# Substitutions in a nanobody directed at IlvY

A helical glutamate sits among leucines, histidines and glutamines on the bacterial DNA-binding transcriptional regulator IlvY, placing a negative charge beside nonpolar and hydrogen-bonding surfaces. This patch is the target, and the binder is a nanobody (VHH). Every structure here is a prediction, and every outcome is inferred from those models without any measurement.

Target sequence: MDLRDLKTFLHLAESRHFGRSARAMHVSPSTLSRQIQRLEEDLGQPLFVRDNRTVTLTEAGEELRVFAQQTLLQYQQLRHTIDQQGRRSLVNYISSAR

Starting nanobody: DVQLVESGGGSVQAGGSLRLSCAASGRLSNFFSMAWFRQAPGKEREFVVAINLITGYISYADSVKGRFTISVDNAKDTVYLQMNSLKPEDTAVYYCAASRQFIRSEGDADYWGLGTQVTVSS

Predicted starting complex, target first:
Amino acid sequence: MDLRDLKTFLHLAESRHFGRSARAMHVSPSTLSRQIQRLEEDLGQPLFVRDNRTVTLTEAGEELRVFAQQTLLQYQQLRHTIDQQGRRSLVNYISSAR
Amino acid sequence: DVQLVESGGGSVQAGGSLRLSCAASGRLSNFFSMAWFRQAPGKEREFVVAINLITGYISYADSVKGRFTISVDNAKDTVYLQMNSLKPEDTAVYYCAASRQFIRSEGDADYWGLGTQVTVSS
């Protein structure tokens, strides 16, 4: 399970439409289904209820949605912090060279 | 403290265009989603559009699909609403909202701007 899998899952949970999410993620609907199935196998529980006209999360699916939101947001914040450290280091270098 | 500041409102004739901006005082990377709502005089505040800043998922209200487009400039920590083919019924105060969850309704928003007036005359 990686960050890309979490992002794909989260998009599907929000769009509630396999075709729309597959197009957004630039994959086939069958590829998207296999990505979701791999997550379900890794977690040992179904993430979506199968018998609805719309895509509906199970209890395990809701837990993963909360986890995915928190994890992806924290990762984005980490990347931003690292970028700011690079800018700060450059400014300090320029200042000390004077 | 998060502050959201809307700008770009004004008056335009029907069929015209406006672009709204929402500048965040904090970084957009602190939010999961952002949205636009609007409130016409004597009506309840209504959902216009939301974007998931992480996944890129966008949800438009049916009344604005095909006419309004949301976009993001992460370098400027700003979200835009391009409003084309404006109608008198689009007249409202437009509010920017942000959240640590995806915004589907008013109750999902954690932070609100003060709003910007859009007036569309026939």

Numbering is sequential along each chain and follows no antibody scheme. In the starting model, the nanobody's CDR1 loop meets target Leu10, Gln69, Gln76, Gln77 and His80. CDR2 spans two helical stretches, with Asn52, Thr55 and Tyr57 around the target's glutamate, Glu14, and Ile54 against target Leu72, Leu73 and Gln76. From CDR3, Arg104 hydrogen-bonds to the Glu14 backbone. Each variant is built on and compared with the baseline, the best design so far.

1. L53K ranks about level with the baseline and is not kept. Leu53 in CDR2 only grazes target Gln76, and lysine does the same. Exchanging a hydrophobic side chain for a charged one probably matters little because neither is much engaged with the target.

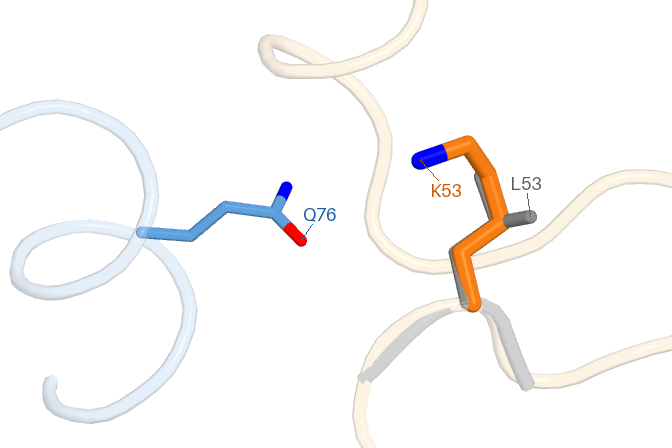
L53K near target Gln76, with the old side chain in gray, the new one in orange and the target residue in blue. Here and below, any dashes link polar atoms that lie close in one sampled model; the text follows the consensus of the predictions, so the two can differ.

2. Y57F has an essentially neutral predicted effect, so tyrosine stays. Tyr57 in CDR2 lies against target His11, Glu14 and Ser15. Phenylalanine keeps these contacts and also reaches target Arg20. The ring therefore seems to do the useful work, with the hydroxyl dispensable in this setting.

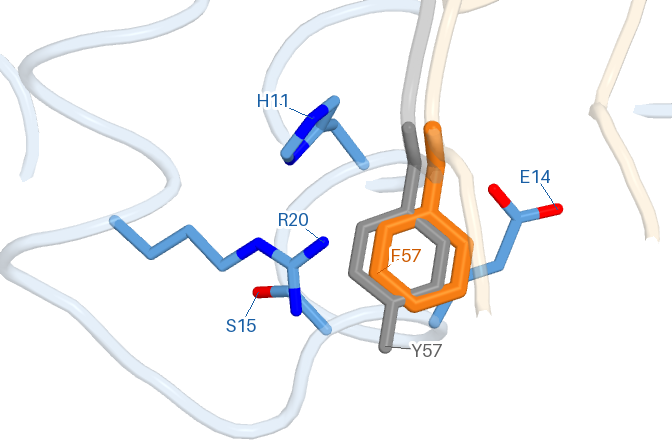
Y57F with target His11, Glu14, Ser15 and Arg20.

3. R100K leaves the ranking about where it is, and the baseline stands. Neither arginine nor lysine at this CDR3 position holds a consistent contact with the target. The substitution preserves the positive charge and appears to have little to disturb.

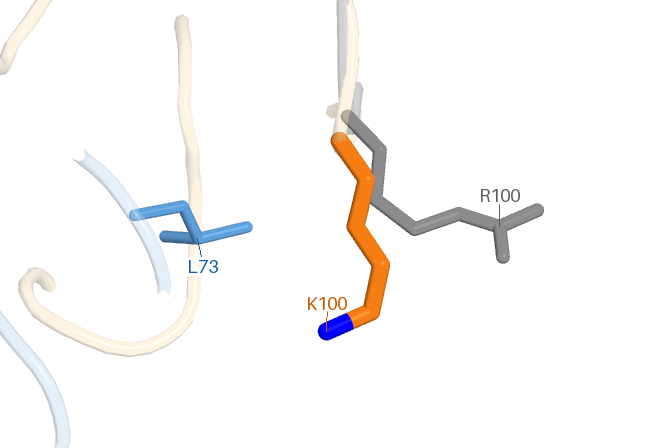
R100K shown with target Leu73.

4. T55S/R104Y gives a large predicted loss and is dropped. In the baseline, Thr55 in CDR2 rests on target Leu10 and His11 and hydrogen-bonds to Glu14. Binder Arg104 bonds to the Glu14 backbone, despite the nearby like charge of target Arg16. The variant cannot be placed reliably on the target, so its contacts are unknown. Both substitutions alter partners of Glu14, but this pair alone cannot apportion the loss.

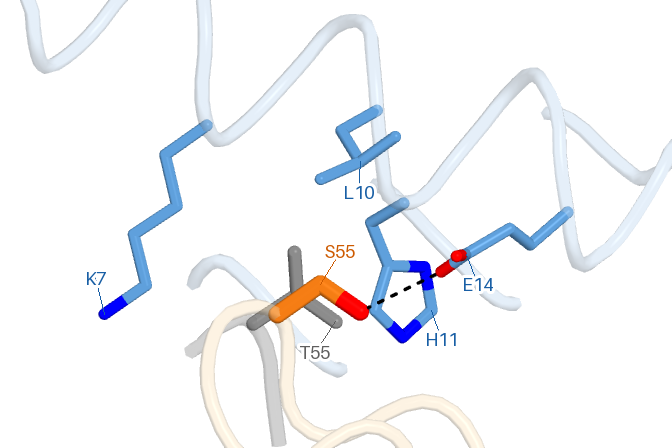
T55S, from the T55S/R104Y pair, with target Lys7, Leu10, His11 and Glu14.

5. N30S brings neither a clear predicted gain nor a loss and is not adopted. Asn30 in CDR1 hydrogen-bonds to target Gln77, whereas the shorter serine only brushes Gln77 and Leu73. Binder Ile54 also loses its contact with Leu73. The hydrogen bond seems to be worth little, perhaps because water can satisfy the same groups.

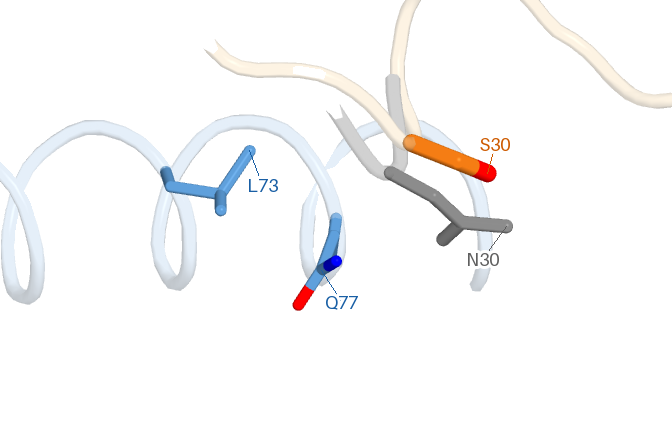
N30S beside target Leu73 and Gln77.

6. T55S alone ranks lower, and threonine is retained. Serine still touches target Leu10 and His11 and still hydrogen-bonds to Glu14, so the contacts do not explain the drop. Threonine's extra methyl group may fill space or hold the hydroxyl in position. The loss is smaller than in variant 4, which suggests that R104Y adds harm there.

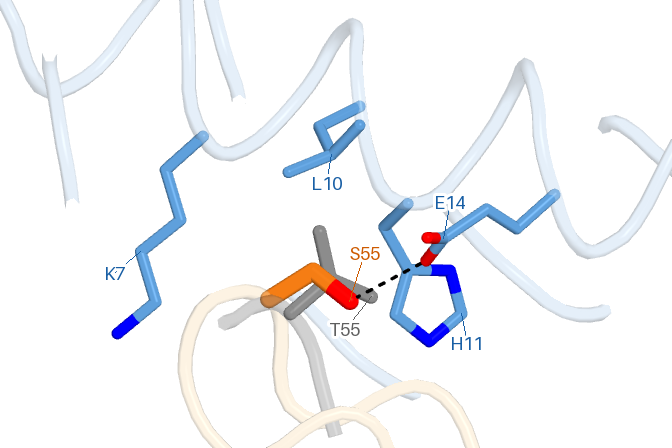
T55S with target Lys7, Leu10, His11 and Glu14.

7. For I54L the predicted effect is negative, and the baseline is unchanged. Both isomers sit against target Leu72, Leu73 and Gln76, so no missing partner accounts for the result. Shape is a plausible cause: isoleucine branches at the beta carbon, next to the backbone, while leucine carries its bulk farther out, where it may fit less easily between CDR2 and the helix.

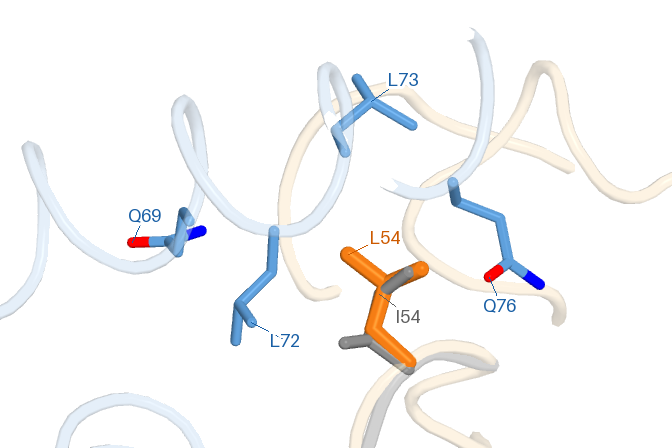
I54L with target Gln69, Leu72, Leu73 and Gln76.

8. F32W/T55D ranks far lower and is discarded. Phe32 in CDR1 ordinarily contacts target Leu10 and Gln69, and binder Thr55 hydrogen-bonds to target Glu14. No dependable arrangement of the complex emerges for the variant. Aspartate would bring a negative charge up to the glutamate, and tryptophan may crowd its neighbours, so either or both could be responsible.

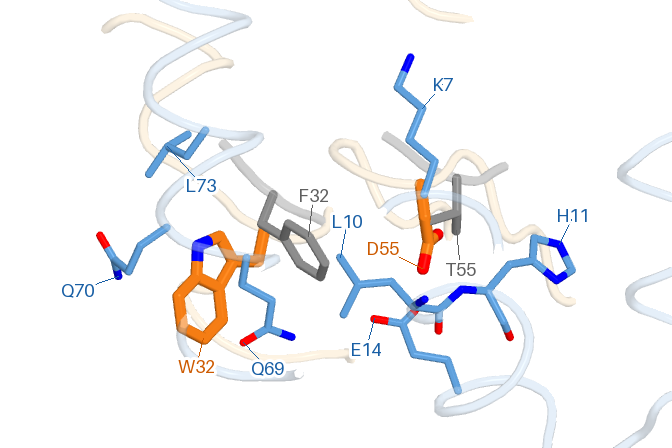
F32W/T55D among target residues including Leu10, His11, Glu14, Gln69 and Leu73.

9. With L28H/I54P the predicted effect is strongly negative, and neither is kept. Leu28 in CDR1 makes only glancing contact with target Gln76, while binder Ile54 is seated on target Leu72, Leu73 and Gln76. The variant's position on the target is uncertain. Proline restricts the backbone and removes its amide hydrogen, which could distort CDR2, although a contribution from histidine cannot be excluded.

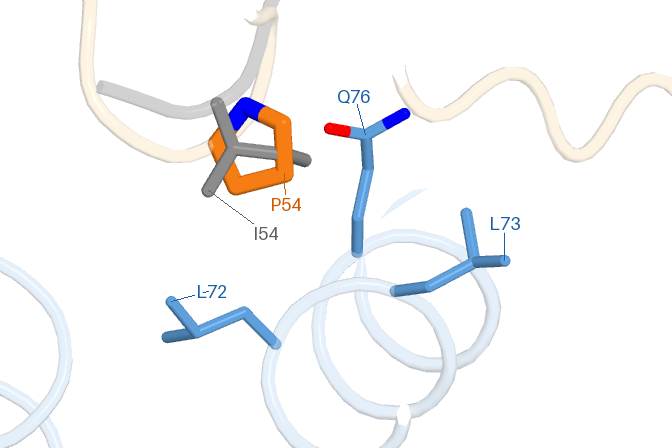
I54P, from the L28H/I54P pair, with target Leu72, Leu73 and Gln76.

10. I54L/R104G is a predicted loss and is set aside. Leu54 keeps isoleucine's partners, while Gly104 gives up the hydrogen bond to the target's Glu14 backbone. Binder Phe32 shifts from target Leu10 to Leu73, and Phe102 in CDR3 picks up target Gln69. Because I54L alone also ranks lower, there is no clear additional cost from removing the arginine. Relief of its repulsion with target Arg16 may offset the lost bond.

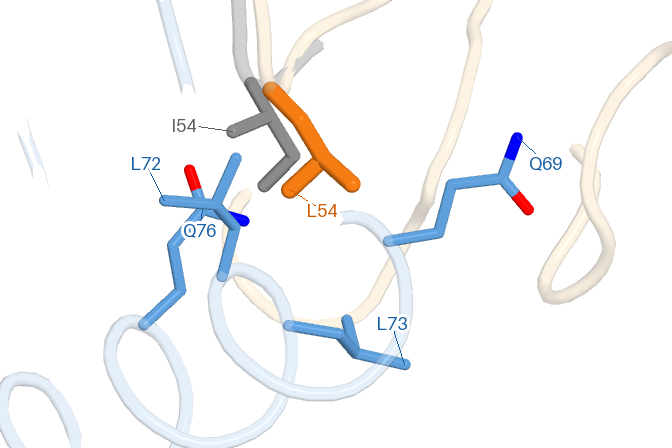
I54L, from the I54L/R104G pair, with target Gln69, Leu72, Leu73 and Gln76.

11. S29Y ranks higher and becomes the baseline. Ser29 in CDR1 simply touches target Gln76. Tyr29 hydrogen-bonds to that residue through its backbone and lies against target Gln77 and His80. Binder Arg27 meanwhile loses both its hydrogen bond and its packing with His80. The broad aromatic side chain probably covers this part of the helix well enough to outweigh that sacrifice.

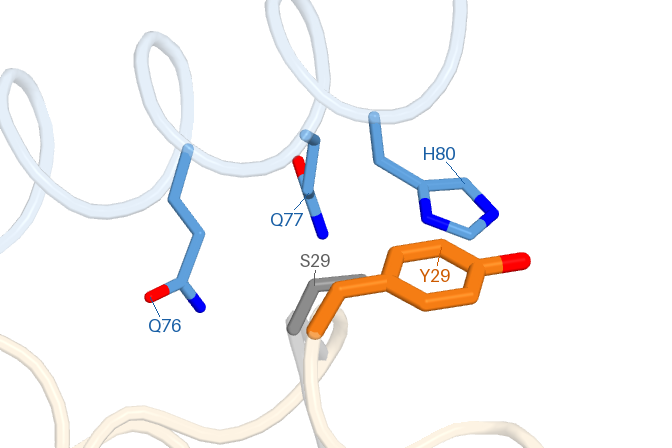
S29Y with target Gln76, Gln77 and His80.

12. I54V yields a predicted gain and is carried forward with S29Y. In the baseline Ile54 contacts target Leu72 and Leu73, whereas valine meets only Leu72. Binder Phe102 now settles against target Leu10, Ala13 and Glu14, while binder Asn52 loses its packing with Glu14 and Thr55 its hydrogen bond. Valine keeps the beta branch that leucine lacks, and its smaller size may let the nanobody sit so that CDR3 comes closer.

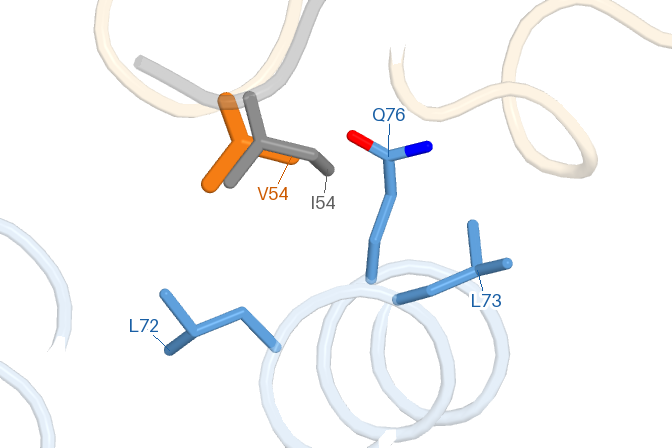
I54V with target Leu72, Leu73 and Gln76.

13. L28W/Y57S ranks far below the baseline and goes no further. Tryptophan at binder position 28 skims target Gln76 just as leucine does. Ser57, however, scarcely reaches target His11, Glu14 and Ser15, which the tyrosine ring covers. Binder Phe102 also leaves target Leu10, Ala13 and Arg65, although Thr55 regains its bond to Glu14. Given the neutral result of Y57F, losing the ring is the likelier cause, but L28W is not tested separately.

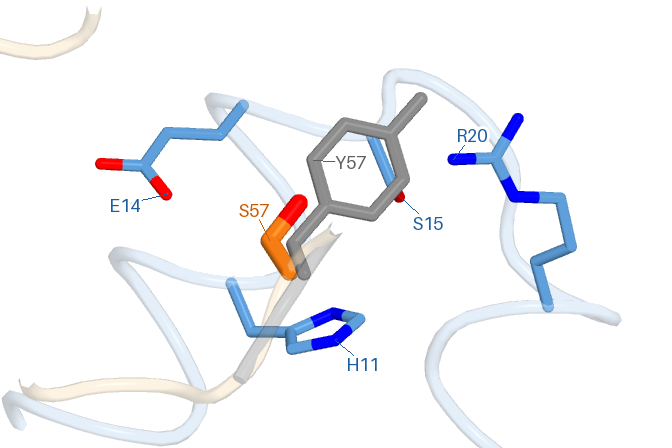
Y57S, from the L28W/Y57S pair, with target His11, Glu14, Ser15 and Arg20.

14. Y29V/F31E produces a large predicted loss, leaving the baseline in place. Tyr29 and Phe31 in CDR1 each make a backbone hydrogen bond to target Gln76, and both bonds disappear. Val29 still contacts target Gln76, Gln77 and His80, but Glu31 hardly meets Leu73 and Gln76. In CDR3, Arg100 loses target Leu73 and Phe102 loses target Leu10 and Ala13, while binder Asn52 and Thr55 recover their Glu14 contacts. Side chains can influence backbone bonds by shaping a loop, and a charge may be unwelcome near Leu73, though the two substitutions cannot be separated.

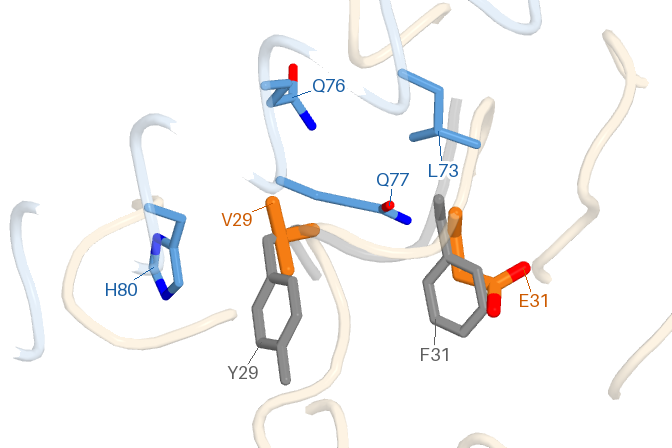
Y29V/F31E with target Leu73, Gln76, Gln77 and His80.

15. The predicted effect of N52A/F102R is strongly negative, and the pair is rejected. Alanine in CDR2 cannot make the hydrogen bond from Asn52 to target Glu14. Binder Phe102 contacts target Leu10, Ala13, Glu14, Arg65 and Gln69, with a backbone bond to Gln69, while arginine retains only Glu14. Binder Arg104 also loses its bonds to the Ala13 and Glu14 backbone, although Thr55 bonds to Glu14 again. A positive side chain may suit this partly nonpolar patch beside Arg65 poorly, but the missing asparagine could matter as well.

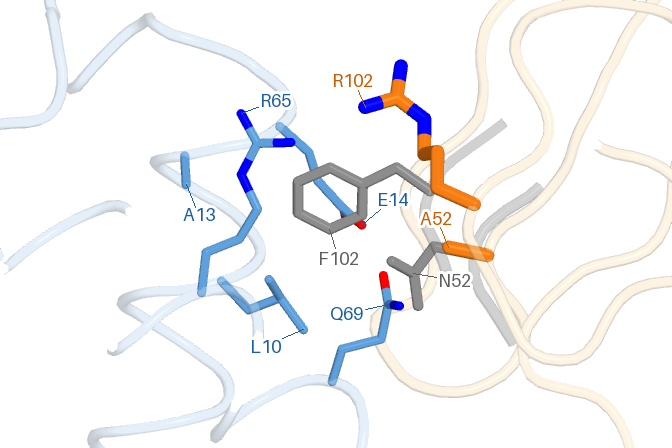
N52A/F102R with target Leu10, Ala13, Glu14, Arg65 and Gln69.

16. F31H/F32L ranks higher, and both substitutions join the baseline. In CDR1, His31 preserves the backbone hydrogen bond to target Gln76, and Leu32 keeps target Gln69 while releasing Leu10. CDR2 engages target Glu14 more fully: Asn52 lies against it, Thr55 hydrogen-bonds to it and Tyr57 bonds to its backbone. Binder Phe102 gives up target Leu10, Ala13 and Glu14. Smaller CDR1 side chains may allow CDR2 to seat better, but neither substitution can be credited alone.

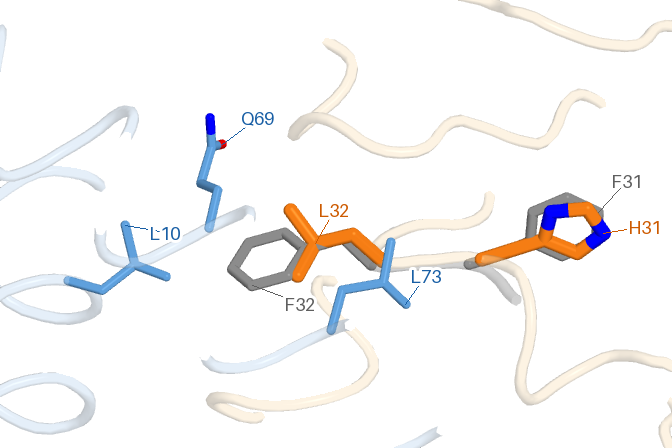
F31H/F32L with target Leu10, Gln69 and Leu73.

The best design overall is variant 16, which carries S29Y/F31H/F32L/I54V. It ranks far higher than the starting nanobody, and its interface is predicted with confidence.

Final nanobody: DVQLVESGGGSVQAGGSLRLSCAASGRLYNHLSMAWFRQAPGKEREFVVAINLVTGYISYADSVKGRFTISVDNAKDTVYLQMNSLKPEDTAVYYCAASRQFIRSEGDADYWGLGTQVTVSS

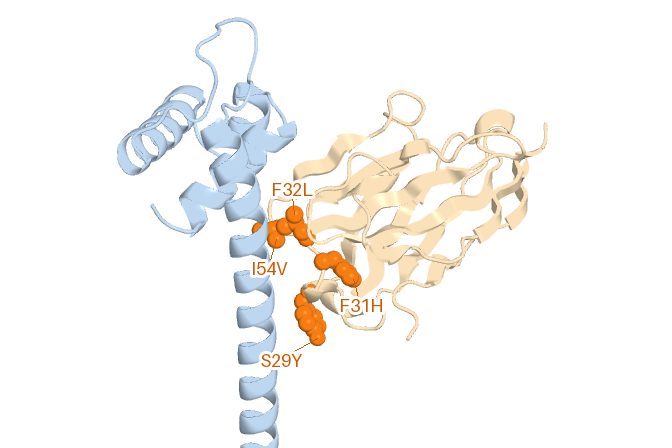
The final complex, with the target in pale blue, the nanobody in pale orange and the side chains that differ from the start as orange spheres.

The predictions favor a binder that surrounds target Glu14 with hydrogen-bonding partners while covering the neighbouring helix surface. Asn52, Thr55, Tyr57 and Arg104 do this in the final model, and the backbone of binder Ile58 bonds to target Arg20. Position 55 prefers threonine to serine, and position 57 accepts either tyrosine or phenylalanine. No single bond guarantees a good result, since the one from Thr55 to Glu14 also returns in variants that rank far lower.

Along the target's stretch from Gln69 to His80, the models favor tyrosine at binder position 29, backbone bonds from positions 29 and 31 to Gln76, and a small, beta-branched valine at 54 against Leu72. Histidine at 31 and leucine at 32 are favored as a pair. In CDR3, Arg100 rests on target Leu73 and the Phe102 backbone bonds to Gln69. L53K, N30S and R100K are tolerated in the starting design without predicted benefit.

The clearest substitutions to avoid are leucine at 54 and serine at 55, each a predicted loss on its own. Evidence from pairs, which is less certain, also argues against proline at 54, acidic side chains at 31 or 55, tryptophan at 32, tyrosine at 104, removing the amide at 52, and giving up the aromatic rings at 29, 57 or 102.